Changes to a nanobody against an enamine/imine deaminase

The starting design was a nanobody of 113 residues that sat against a mostly helical patch of its target, an enamine/imine deaminase from Rhodobacterales. All structures and binding effects described here were predicted by computer, not measured in a laboratory.

Target sequence: MKKIETREAALPLGHYSQAIVSGDLVFVSGVLPIEPGAELDSSRSFKEQAECVLRNAAAILKEAGANLSNVVKATVYVTNIENWKDFDQAYAAAFGEHKPARAVAPVPNLHHGFDVEMELIASVSGN

Starting design: QVQLVESGGGLVQPGRSLRLSCAASGYSISKFYMAWYRQAPGKQRELVASIGIFGSTRYADSVKGRFTISRDNGKNTVYLQMNSLKPEDTAVYYCNVLFSDYWGQGTQVTVSS

Predicted structure:
């Protein structure tokens, strides 16, 4: 079991790792739209938050020896389901032709007042 | 097939400007995150600037305030305006579809007295 940590994504603010590698699987913790090294800022637009989540996720995957094309499952939490289309657009631009298994679910609130959070499972066995 | 072709590199004196272009073919850049990377001899390739599908831009700290990334979706082209060039900016500059393996062949920028 390998714990993943990179300064290229937001460092953990609690009792968790950015990701855990177990065998060929990479388990990425819920990624919030926190700029690495910056103060928490939940006032940014949903579009900016979605792009931030994707950048953080990609950085964490890279440290684990993976990338977005290795993602097998994405679970996405949004505080307003009306943002589904904007999230899907940002997500598709990042994943390109790769289409992981995905769920997008509304939740009442996310930590620190953010509007989106994403967790991932990736597989490096195809690398 | 996706192709990215960089141009506009060259030899310039410190303090001068260059504008790099990246012409894309085989797909529309409007639907993708686009980026410029650079690689100096003996160093790892590093992200210089990126531009999102909603128009947001990001820059490496070393170039912030001096470089500007932009795109023209009608010409399917991404630009990097490089002002106040320094010897430390000397590198091969690559256009890239961010989060992918699609890369241009690069254009050399040399900043020297």
């Amino acid at each position: 079991m390998k714990k993943i940590e990179t300064r290229e994504a937001a460092l953990p603010l609690g009792h968790y790792s950015q990701a855990i590698v177990s065998g060929d699987l990479v388990f990425v913790s819920g990624v919030l739209p926190i700029e690495p090294g910056a103060e928490l800022d939940s006032s940014r637009s949903f579009k900016e938050q979605a792009e931030c989540v994707l950048r953080n996720a990609a950085a964490i995957l890279k440290e684990a020896g993976a990338n977005l094309s290795n993602v097998v499952k994405a679970t996405v939490y949004v505080t307003n389901i009306e943002n589904w289309k904007d999230f899907d657009q940002a997500y598709a631009a990042a994943f390109g032709e790769h289409k992981p298994a995905r769920a997008v679910a509304p939740v009442p609130n996310l930590h620190h007042g953010f509007d989106v959070e994403m967790e991932l499972i990736a597989s490096v066995s195809g690398n | 097939q996706v192709q990215l072709v960089e141009s506009g590199g060259g030899l310039v004196q410190p303090g001068r400007s260059l504008r790099l272009s990246c012409a894309a073919s085989g797909y529309s850049i409007s639907k993708f995150y686009m980026a410029w990377y650079r690689q100096a001899p003996g160093k790892q390739r590093e992200l210089v600037a990126s531009i999102g599908i909603f128009g947001s831009t990001r820059y490496a700290d070393s170039v912030k305030g001096r470089f500007t990334i932009s795109r023209d979706n009608g010409k399917n082209t991404v630009y990097l305006q490089m002002n106040s060039l320094k010897p430390e900016d000397t590198a091969v500059y690559y256009c890239n579809v961010l989060f992918s393996d699609y890369w241009g062949q690069g254009t050399q920028v040399t900043v020297s007295s």

Residues are numbered sequentially along each chain, not by an antibody scheme. All three binding loops reached the target. In CDR1, the binder's Y33 lay against target E51, A93 and A94 and hydrogen-bonded to the backbone of A90. In CDR2, I53 met target Q89 and A93, F54 covered K47, E51, Q89 and A90, and S56 hydrogen-bonded to E51. Binder R58 formed a salt bridge with target E35 while resting against the similarly charged R55. In CDR3, F99 touched target R55, A58, L68 and A94. Each trial altered the working design, meaning the best one so far.

In trial 1, the Y33I variant was predicted to bind better. Isoleucine kept the nonpolar contact with target A93 and A94 but gave up E51 and the bond to A90. Meanwhile the backbones of binder I53 and F54 gained hydrogen bonds to E51, and binder S50 gained one to target R55. Removing the bulky tyrosine may have let CDR2 settle. The change was kept.

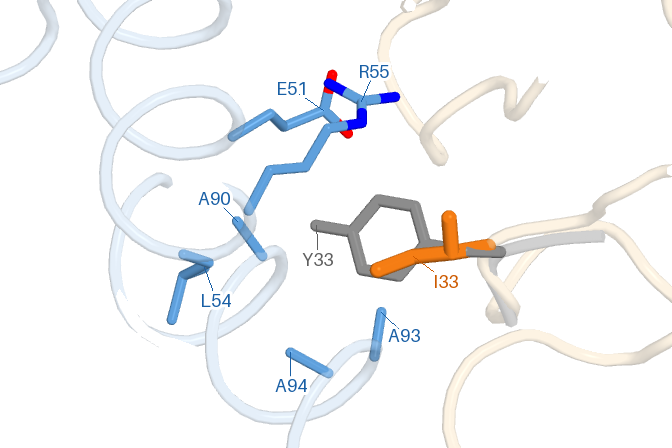
Y33I near target E51, A90, A93 and A94, with the old side chain gray, the new one orange and target residues blue. In every panel, a dashed line is a polar contact in that particular model; the text follows the consensus of the predictions, so the two can differ.

In trial 2, S50N with I51V seemed favorable to predicted binding. Asparagine preserved the hydrogen bond to target R55 and also packed against it, while position 51 still only grazed R55 and binder S56 lost its packing on target E51. Neither change was tested alone, and both were carried forward.

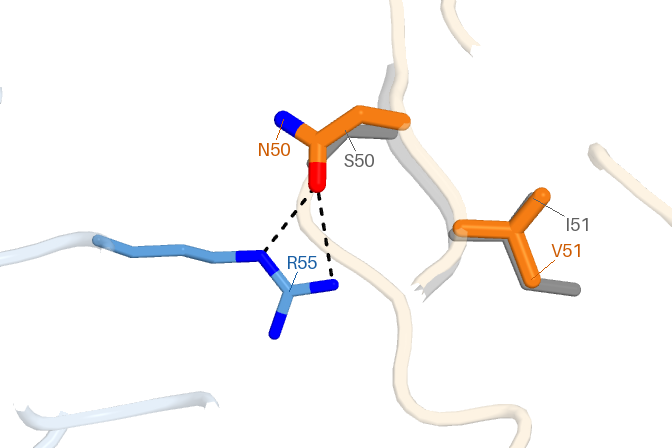
S50N and I51V beside target R55.

In trial 3, the binder bearing G55D was predicted to underperform the working design by a wide margin. Glycine had only brushed target E51, and aspartate found no stable partner. The loop may need glycine's backbone freedom, or a negative charge may be unwelcome near E51.

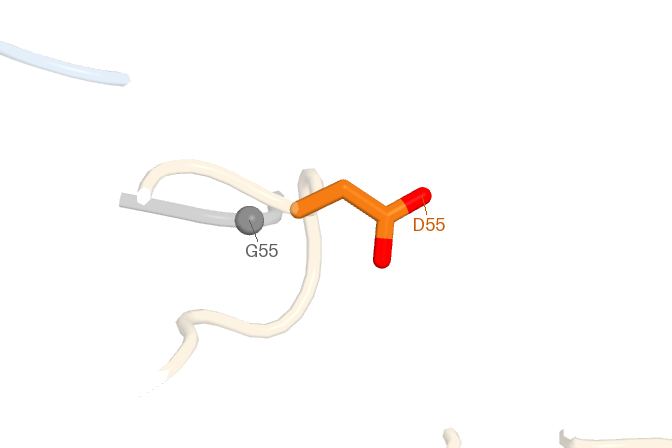
G55D, with no target residue close enough to draw.

In trial 4, the variant with K31R and V51I was predicted to bind worse. Position 31 remained at the fringe of target A93, and the restored I51 at the fringe of target R55, while binder S56 regained its packing on target E51. These contacts neither explain the decline nor single out a change.

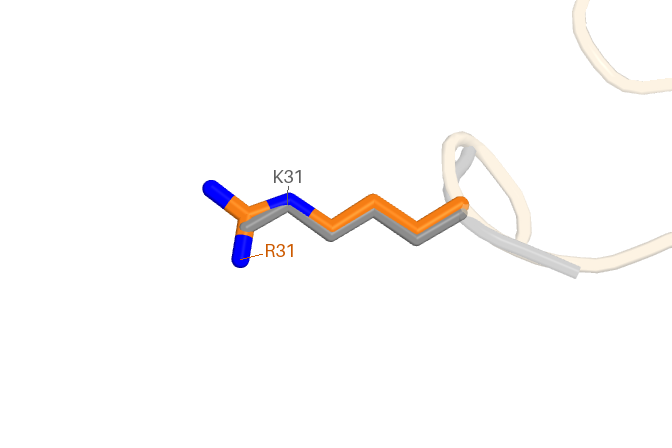
K31R, with no target residue within drawing range.

In trial 5, I53L appeared strongly unfavorable to modelled binding. Leucine retained the backbone bond to target E51 and the contact with Q89 but lost A93, and binder S56 lost its backbone bond to E51. The two side chains are isomers, so the fit probably depended on where they branch.

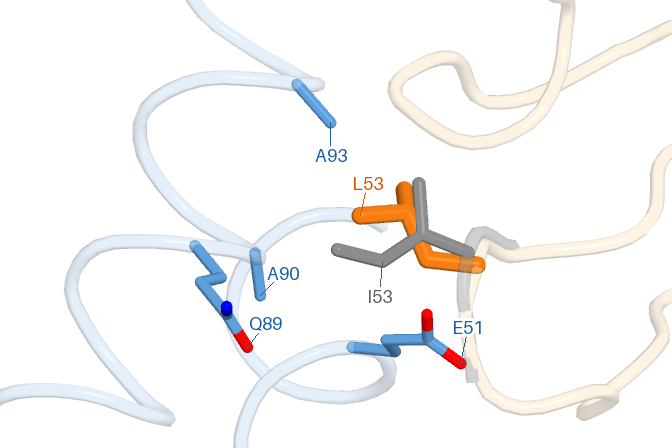
I53L among target E51, Q89, A90 and A93.

In trial 6, the binder bearing F54E fell far below the working design in the prediction. The ring had rested on target K47, E51 and D86, whereas the variant could not be placed with confidence. Trading a broad aromatic surface for a carboxylate near two acidic residues was a plausible cause.

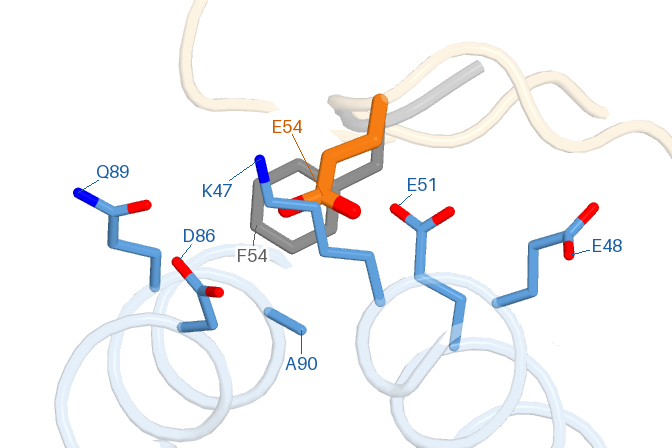
F54E laid onto the earlier design's pose, near target K47, E51 and D86.

In trial 7, the R58Y variant was predicted to bind worse. Tyrosine still leaned on target R55 but lost the salt bridge to E35, the hydrogen bond to N56 and the contact with P36. Those interactions apparently outweighed any repulsion between the two arginines.

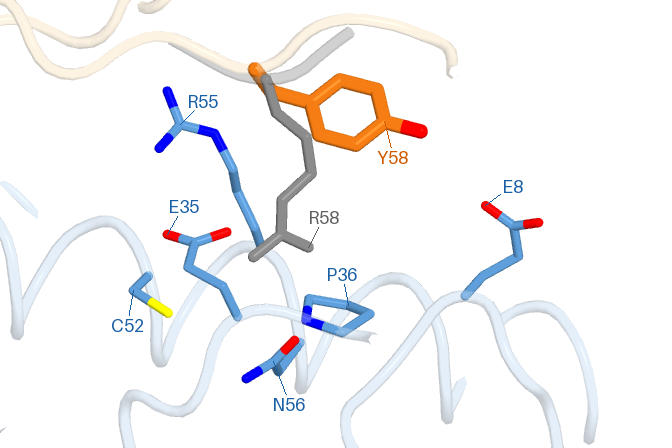
R58Y with target E35, P36, R55 and N56.

In trial 8, K31I seemed highly unfavorable to computed binding. Lysine had scarcely reached target A93, yet the isoleucine variant had no reliable binding position. So slight a contact does not account for the loss.

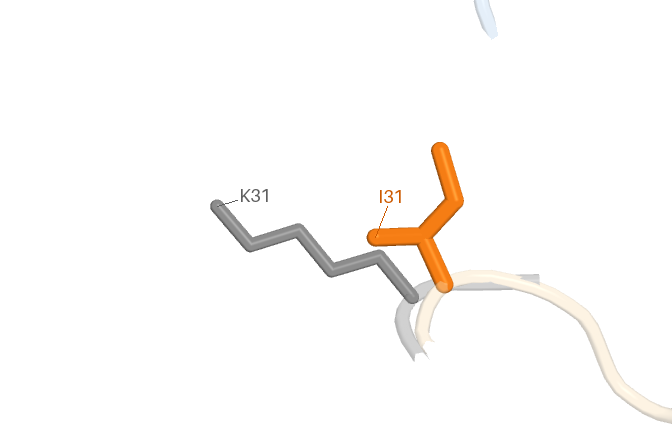
K31I, with no target residue near enough to show.

In trial 9, the binder bearing R58H was predicted to underperform the working design severely. Histidine, shorter and usually neutral, kept only the packing on target R55. Binder N50 also lost its hydrogen bond to R55, and binder S56 its backbone bonds to target E51 and R55. This wider disruption may be why histidine fared worse than tyrosine.

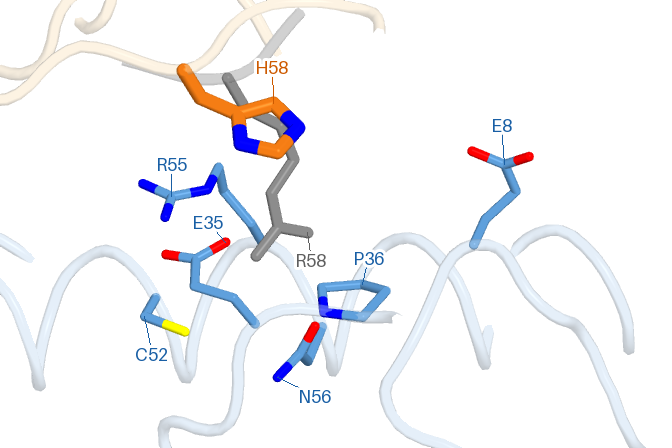
R58H with target E35, P36, R55 and N56.

In trial 10, the K31H variant was predicted to bind far worse. Histidine, like lysine, made only glancing contact with target A93, so the interface again offered no explanation. The working design remained that of trial 2.

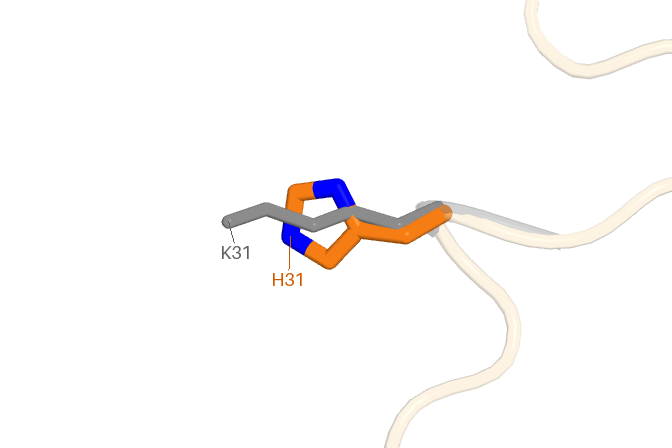
K31H, with no target residue close enough to appear.

In trial 11, N50G with F54S appeared very unfavorable to predicted binding. The pair removed the amide that held target R55 and the ring that covered K47, E51 and D86, leaving the binder's placement uncertain. Either loss could have been responsible.

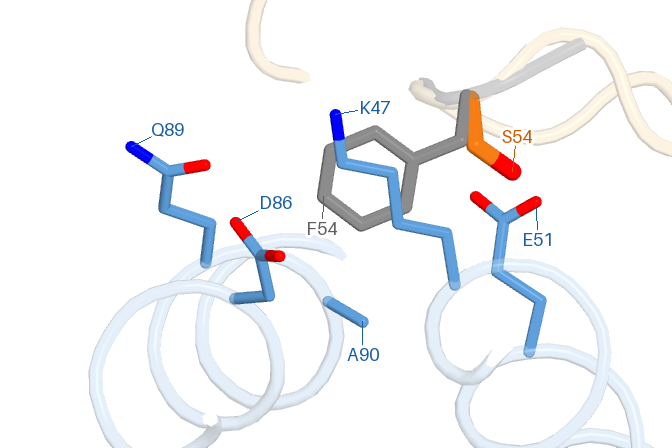
F54S laid onto the earlier design's pose, near target K47, E51 and D86.

In trial 12, the binder bearing I33H was predicted to outperform the working design. Histidine kept target A93 and A94, added packing on E51 and A90, and hydrogen-bonded to the A90 backbone. Binder I53 and F54 also gained contact with A90, and F99 with target R55. The smaller ring seemed to recover tyrosine's interactions while leaving room for the CDR2 bonds gained in trial 1. The change joined the working design.

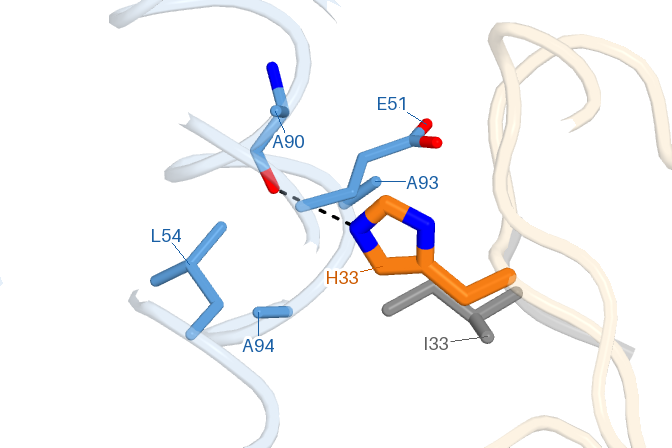
I33H among target E51, A90, A93 and A94.

In trial 13, the variant with F32Y and F54Y was predicted to bind about as well. Position 32 still only skimmed target A93. Y54 kept most of the ring's packing and added hydrogen bonds to target Q89 and the D86 backbone, while binder F99 lost contact with target R55. New hydrogen bonds replace bonds to water, which may be why they brought no net gain. Neither change was kept.

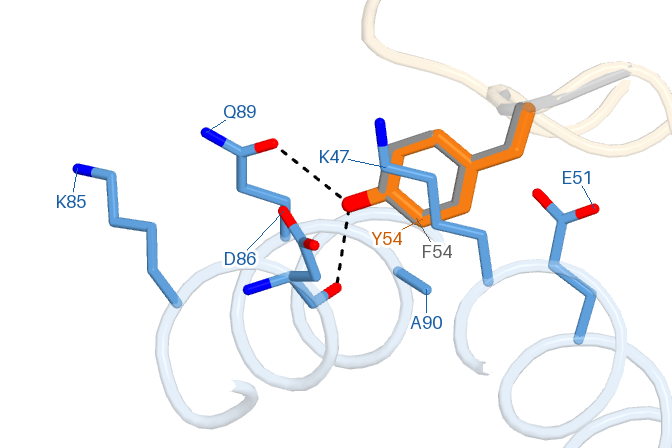
F54Y with target K47, E51, D86, Q89 and A90.

In trial 14, S56P seemed sharply unfavorable to modelled binding. Serine had bonded to target E51 and R55 through both its backbone and its side chain, and the variant gave no dependable arrangement. Proline lacks both a hydroxyl and a backbone NH and restricts the loop, so it probably dismantled this network.

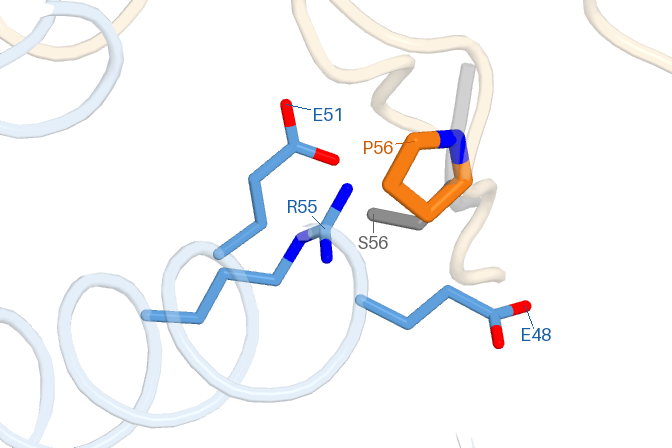
S56P laid onto the earlier design's pose, near target E48, E51 and R55.

In trial 15, the binder bearing F99E was computed to fall far short of the working design. Phenylalanine had nestled against target R55, A58, L68 and A94, and the variant could not be positioned reliably. Despite the nearby arginine, this largely nonpolar patch was likely a poor place to bury a charge.

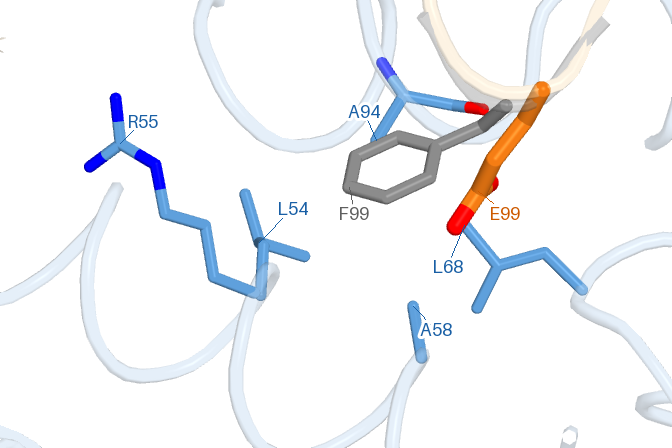
F99E laid onto the earlier design's pose, near target R55, A58, L68 and A94.

In trial 16, the H33A variant was predicted to bind much worse. Alanine held none of histidine's contacts with target E51, A90, A93 and A94. Binder N50 also let go of target R55, and I53 of A90. A methyl group was apparently too small to fill the site and support the neighboring loop.

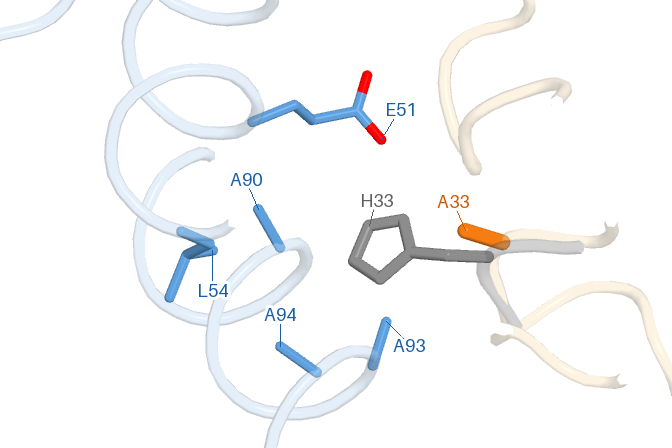
H33A among target E51, A90, A93 and A94.

In trial 17, G52K with R58S appeared strongly unfavorable to predicted binding. No trustworthy placement emerged. Lysine may have crowded the spot where glycine just reached target E51 and R55, and serine was probably too short to replace arginine's links to E35 and N56. The two effects could not be separated.

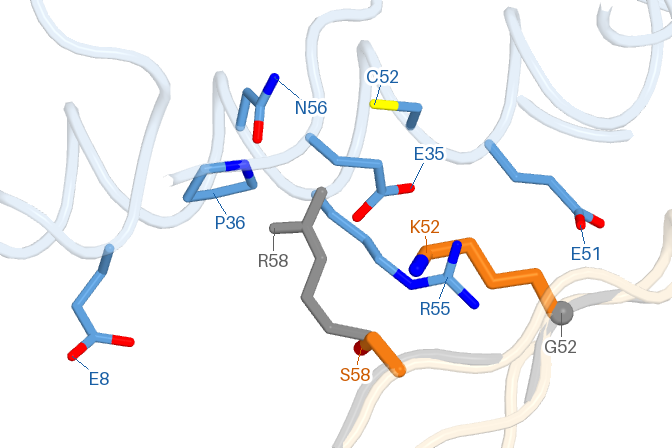
G52K and R58S laid onto the earlier design's pose, near target E35, E51, R55 and N56.

In trial 18, the binder bearing F32L was predicted to perform like the working design. Both side chains hardly met target A93, suggesting that the interface did not need a ring here. The change was not adopted.

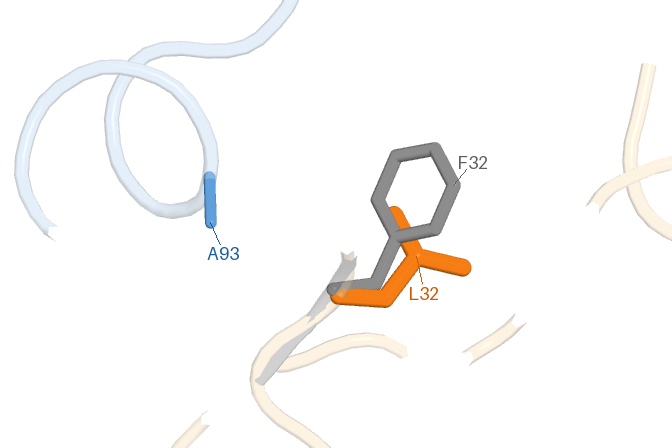
F32L beside target A93.

In trial 19, the F54H variant was predicted to bind far worse. Histidine kept target K47 and E51 and bonded to the D86 backbone, and binder S56 gained contact with target E48, but the packing on D86, Q89 and A90 disappeared. A new hydrogen bond seemingly could not replace the larger, less polar ring.

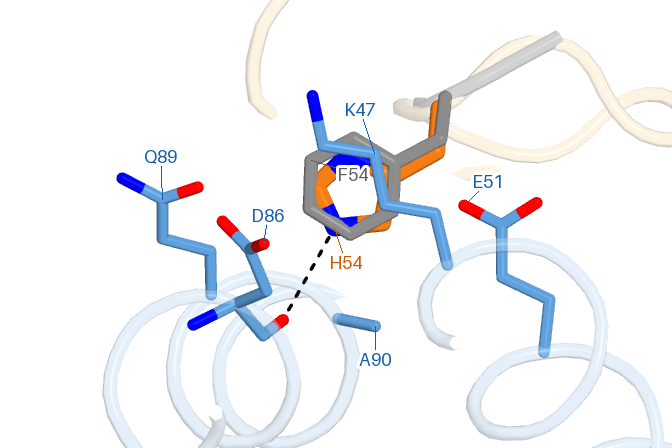
F54H with target K47, E51, D86, Q89 and A90.

The best design overall came from trial 12. It differed from the start by Y33H, S50N and I51V, was predicted to bind far better, and had a confidently modelled interface.

Final design: QVQLVESGGGLVQPGRSLRLSCAASGYSISKFHMAWYRQAPGKQRELVANVGIFGSTRYADSVKGRFTISRDNGKNTVYLQMNSLKPEDTAVYYCNVLFSDYWGQGTQVTVSS

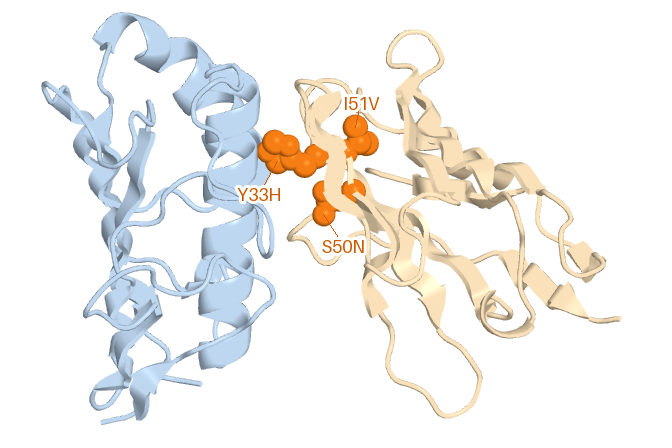
The whole final complex, with the target pale blue, the binder pale orange and the side chains changed from the start as orange spheres.

Against this target, the predictions favor a binder that hydrogen-bonds to target E51 and R55 and packs closely around them. On the binder's polar side, that means serine at 56, arginine at 58 to reach target E35 and N56, and asparagine at 50, whose benefit was seen only together with valine at 51. For packing, they favor histidine at 33 over target A90, A93 and A94, isoleucine at 53, a phenylalanine or tyrosine ring at 54, and phenylalanine at 99 against target A58 and L68.

They disfavor acidic side chains at binder positions 54, 55 and 99, proline at 56, alanine at 33, and leucine at 53 or histidine at 54. Position 32 tolerated substitution, but K31 and G55 were best left alone, even though both made almost no contact with the target.